User: What is the target?

Expert: DinB, a damage-inducible protein from Chryseobacterium, or possibly one domain of it. The site combines a helical face with neighbouring loops.

User: Here is the target sequence: MATTLIKDIIRQIHDLHDGDLWLDETFAKKIDQVNEIQAFTRPLPDLHSPAELLSHLIVWRRAVMGRLNGQVVRLELDDPSNWKTNDELRLAGWEALKKDFYQSKQEIIDLLNDKDDDYLDTFSVDYEKDFRYFLQGLVHHDLYHLGQLGISVKYLKK

And the starting minibinder: GSSDDDEEAIELLRALMEVAEDEFDAEFFGADENPLDKAVGLMVVAVRDAEVKKKLLEKYGMTEEQFDKLKDFVKEMMADLDLAADALAALQ

How do they meet?

Expert: Binder helix 2 lies across target W22 and the helix running from H140 to I151, with an aromatic loop and helices 4 and 5 alongside. Nothing here is assayed: structures and binding effects are all predictions. Each trial mutates the template, the best binder so far.

User: Binder L81, in helix 5, packs against target Y155 and K158. Does L to E at position 81 weaken or strengthen the association?

Expert: Neither, by prediction, so the template stays. Glutamate keeps the Y155 contact and forms a salt bridge with K158, perhaps offsetting the loss of leucine's hydrophobic surface.

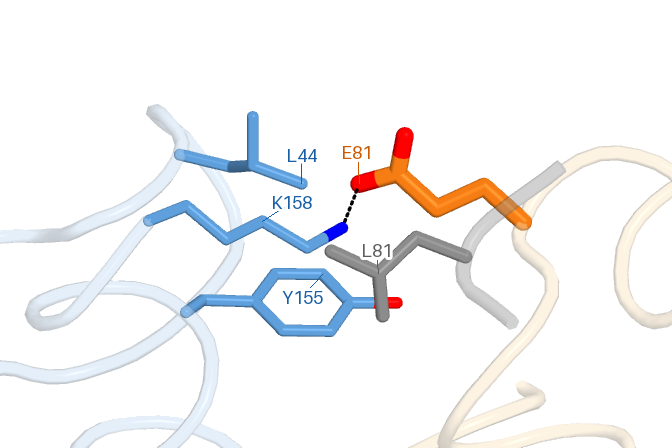
L to E at binder position 81 near target Y155 and K158, with the old side chain gray, the new orange and target residues blue. Each close-up shows one of several predicted models, with close polar atoms joined by dashes; the discussion ignores those that don't recur across predictions.

User: Rate F to L at 29, R to D at 48 and K to V at 71 together. Loop residue F29 touches target H140, H141 and Y144; R48 pairs with target D15 and touches L21 and L143; K71 rests on target W22.

Expert: Strongly negative for predicted affinity, with no reliable pose. Aspartate could repel D15, but no single mutation can be blamed.

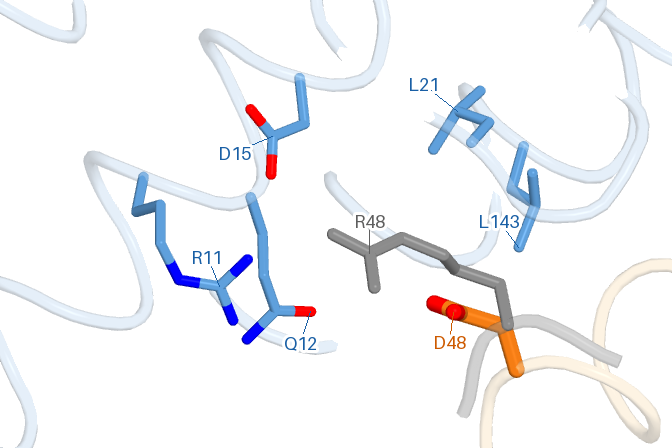
R to D at 48, with target R11, D15, L21 and L143.

User: Binder loop residue F24 packs against target H140. With F to Y at 24, is binding tighter?

Expert: No, it is predicted to be looser. Tyrosine only grazes H140, while binder D25 loses target Y133 and binder F29 loses H140. The added hydroxyl may displace the loop.

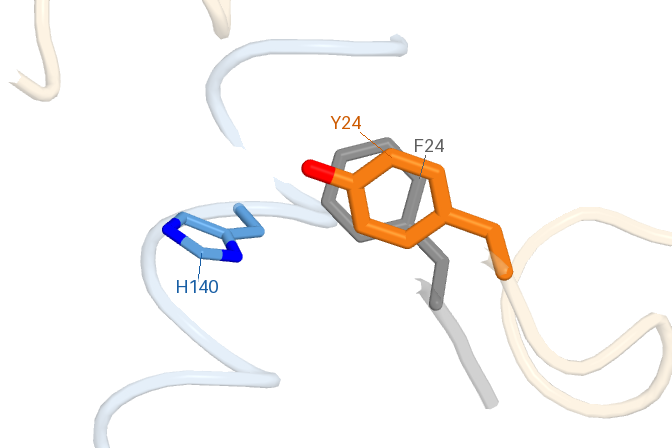
F to Y at 24, beside target H140.

User: How would binding shift with K to M at 71, the helix 4 residue resting on target W22?

Expert: It would likely weaken, and the modelled pose is uncertain. Methionine offers a similar chain without the charge, so lysine's amine may matter.

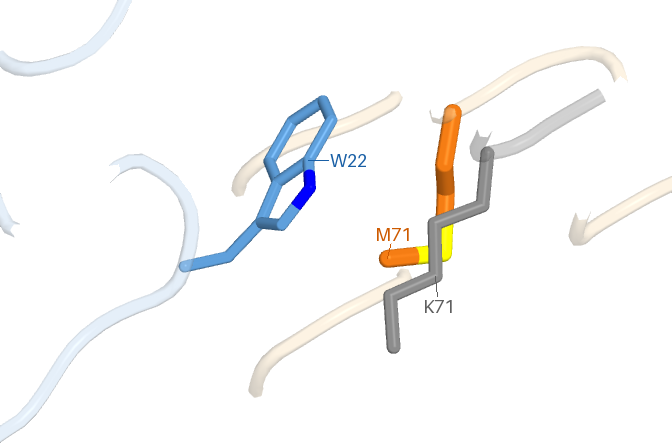
K to M at 71, beside target W22.

User: Verdict on D to W at 32, L to V at 36 and V to Y at 47? Loop residue D32 has no steady contact; in helix 2, L36 touches target I151 and V47 touches target W22.

Expert: Very detrimental, as computed. No dependable pose emerges. Two added aromatics could crowd the interface, though their effects are not separated.

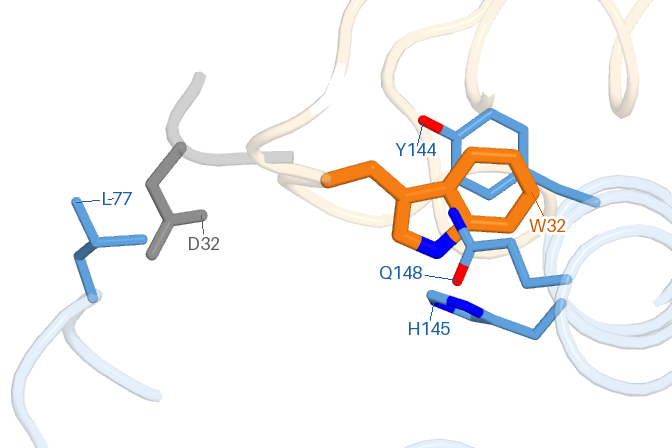
D to W at 32, overlaid on the template's pose, with target Y144, H145 and Q148.

User: Take E to S at 27, G to M at 41 and L to D at 81. Loop residue E27 touches target W60 and pairs with R67, G41 brushes target L143 and Y144, and L81 meets Y155 and K158. Stronger binder or weaker?

Expert: A much weaker one in prediction, with no settled placement. Methionine may not fit glycine's space, but the cause is unresolved.

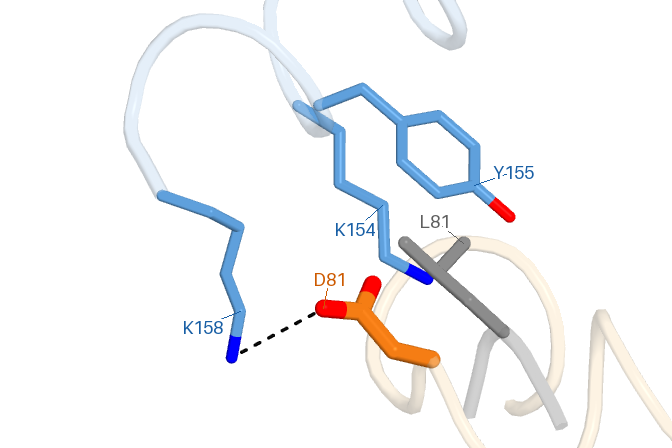
L to D at 81, with target K154, Y155 and K158.

User: Binder M78, in helix 4, packs against target G150 and I151. What does M to Y at 78 do to the association?

Expert: It greatly strengthens the predicted association, and this becomes the template. Tyrosine keeps both contacts, adds target L23 and K154, and hydrogen-bonds to K30. A ring with a polar tip seems to suit this hydrophobic patch edged by lysines, outweighing some contacts lost from the binder's aromatic loop.

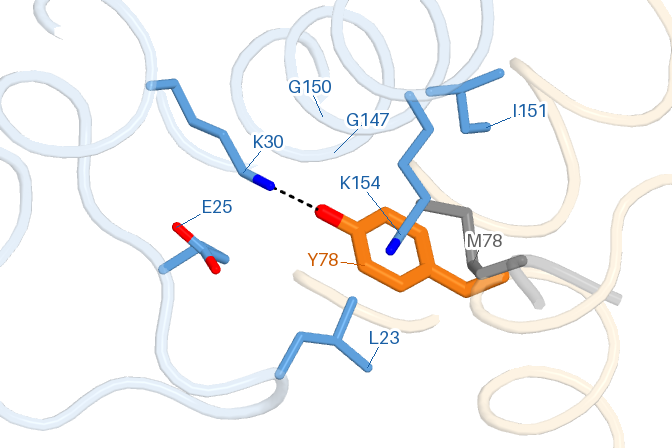
M to Y at 78, with target L23, K30, G150, I151 and K154.

User: Binder L81 now touches target K154, Y155 and K158. How does L to A at 81 rate?

Expert: Strongly negative, most likely. Alanine reaches only Y155, and despite a new backbone hydrogen bond from binder F28, several contacts elsewhere disappear. Since glutamate is tolerated on the earlier template, length may matter more than hydrophobicity.

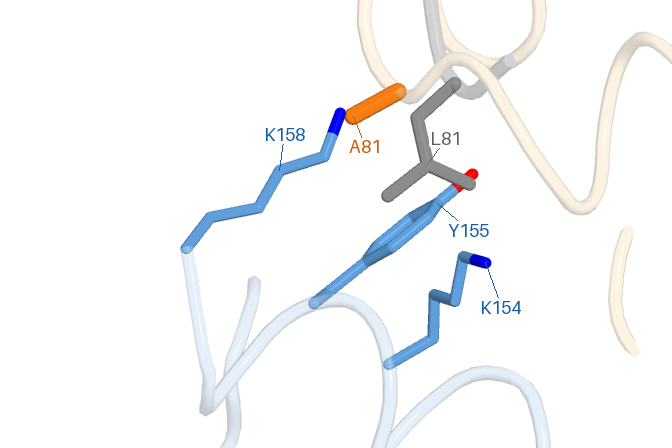
L to A at 81, with target K154, Y155 and K158.

User: Does V to M at 47, the binder's helix 2 contact with target W22, give tighter binding?

Expert: No, far looser by prediction, with no trustworthy pose. A long, flexible chain may fit poorly where compact valine sits.

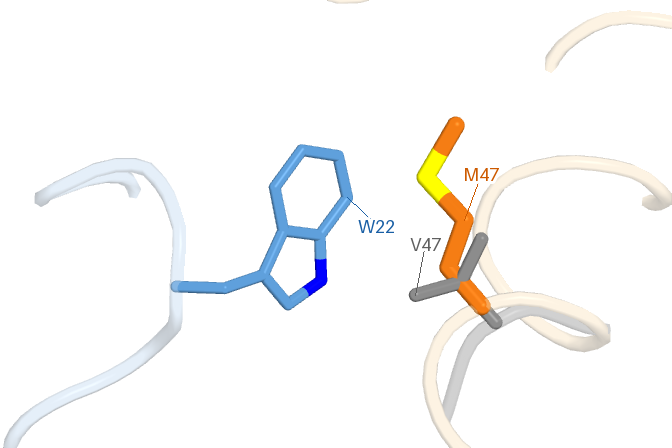
V to M at 47, beside target W22.

User: How would binding shift with V to A at 47, R to N at 48 and Y to I at 78? The old residues hold target W22, the D15 salt bridge and the patch around I151, respectively.

Expert: It would likely weaken sharply. Alanine still touches W22. Asparagine hydrogen-bonds to the W22 backbone but gives up D15 and L21, and isoleucine retains only I151. Those losses plausibly add up, in unknown shares.

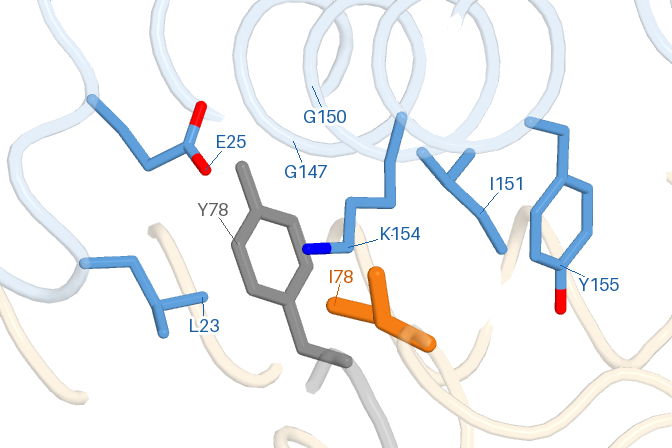
Y to I at 78, with target L23, G150, I151 and K154.

User: Binder D82, in helix 5, only skims target K158. Verdict on D to M at 82?

Expert: Highly detrimental in the predictions, leaving the pose uncertain. So slight a contact does not explain it, though an acid may suit the nearby target lysines.

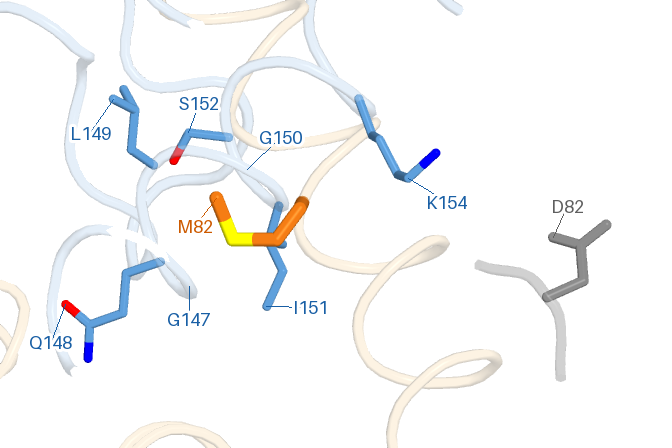
D to M at 82, overlaid on the template's pose, with target I151, S152 and K154.

User: With K to F at 71, again against target W22, is the binder stronger or weaker?

Expert: Much weaker, as modelled, with no convincing pose. Rings can stack on tryptophan, but like methionine, phenylalanine removes a charge that may be useful here.

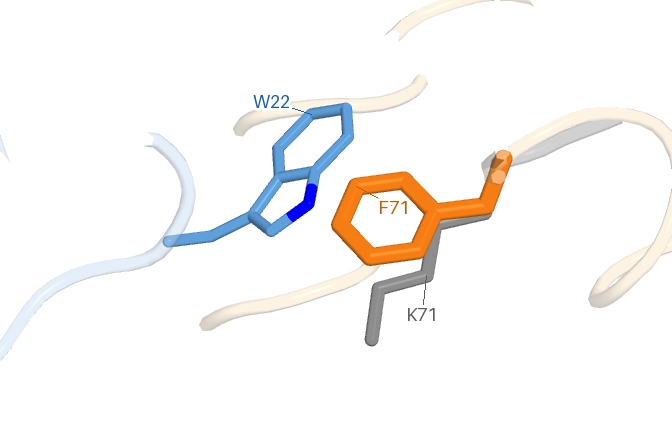
K to F at 71, overlaid on the template's pose, beside target W22.

User: Does E to S at 27 alone weaken or strengthen the association? The binder's glutamate touches target W60 and pairs with R67.

Expert: It strengthens the computed association, and joins the template. Serine keeps W60 without the salt bridge; perhaps a small side chain lets the loop settle. The earlier drop with this mutation therefore probably comes from its companions.

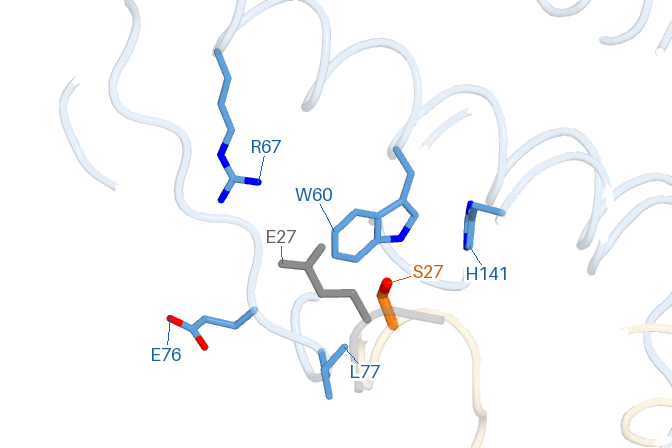
E to S at 27, with target W60, R67 and H141.

User: Rate V to F at 47, where the binder's valine meets target W22.

Expert: Strongly negative for expected affinity. Phenylalanine still touches W22, so contacts alone give no explanation. Together with methionine, it suggests limited room.

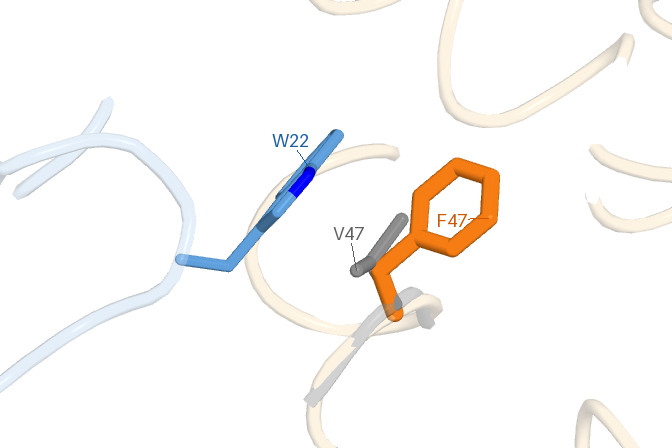
V to F at 47, beside target W22.

User: Consider S to D at 2, D to S at 37 and M to I at 77. Binder S2 and M77 have no steady contacts; D37, in helix 2, touches target L47 and Q148. Is binding tighter?

Expert: Yes, by prediction, and all three are kept. Serine only grazes those partners, while binder K38 gains target Y144 and binder V44 gains G147. Positions 2 and 77 still make no steady contact. Helix 2 may sit closer, but no one mutation earns the credit.

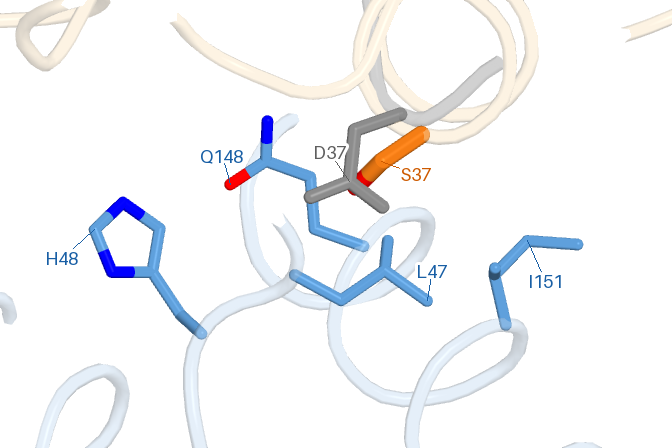
D to S at 37, with target L47 and Q148.

User: Which design is best overall?

Expert: That last variant, with D2, S27, S37, I77 and Y78. It is predicted to bind far better than the start, with a confidently modelled interface.

Its sequence: GDSDDDEEAIELLRALMEVAEDEFDASFFGADENPLSKAVGLMVVAVRDAEVKKKLLEKYGMTEEQFDKLKDFVKEIYADLDLAADALAALQ

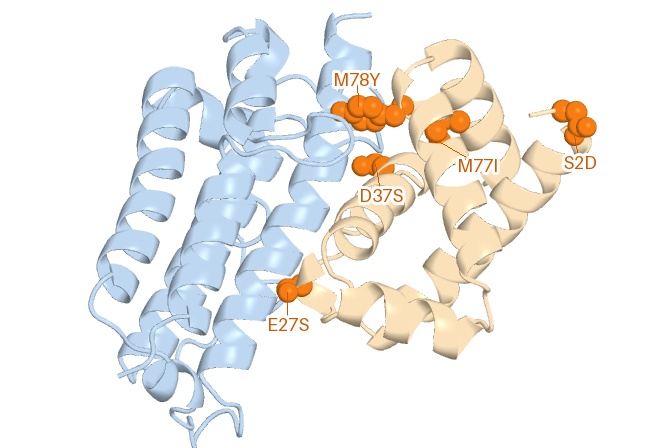
The final complex, target pale blue and binder pale orange, with side chains that differ from the start as orange spheres.

User: What does this target want from a binder?

Expert: The predictions favor a hydrophobic helix 2, with binder L36, V40 and L42 to V45 covering target W22, L143, Y144 and I151. Binder F28 adds packing, while R48 pairs with target D15 and D49 hydrogen-bonds to target H140, though none of these is tested alone.

Single mutations point to tyrosine at binder position 78, serine at 27, compact valine at 47 and a side chain at 81 long enough to reach target K158. The predictions argue against bulk at 47, hydrophobic replacements for K71 or D82, alanine at 81 and tyrosine at 24.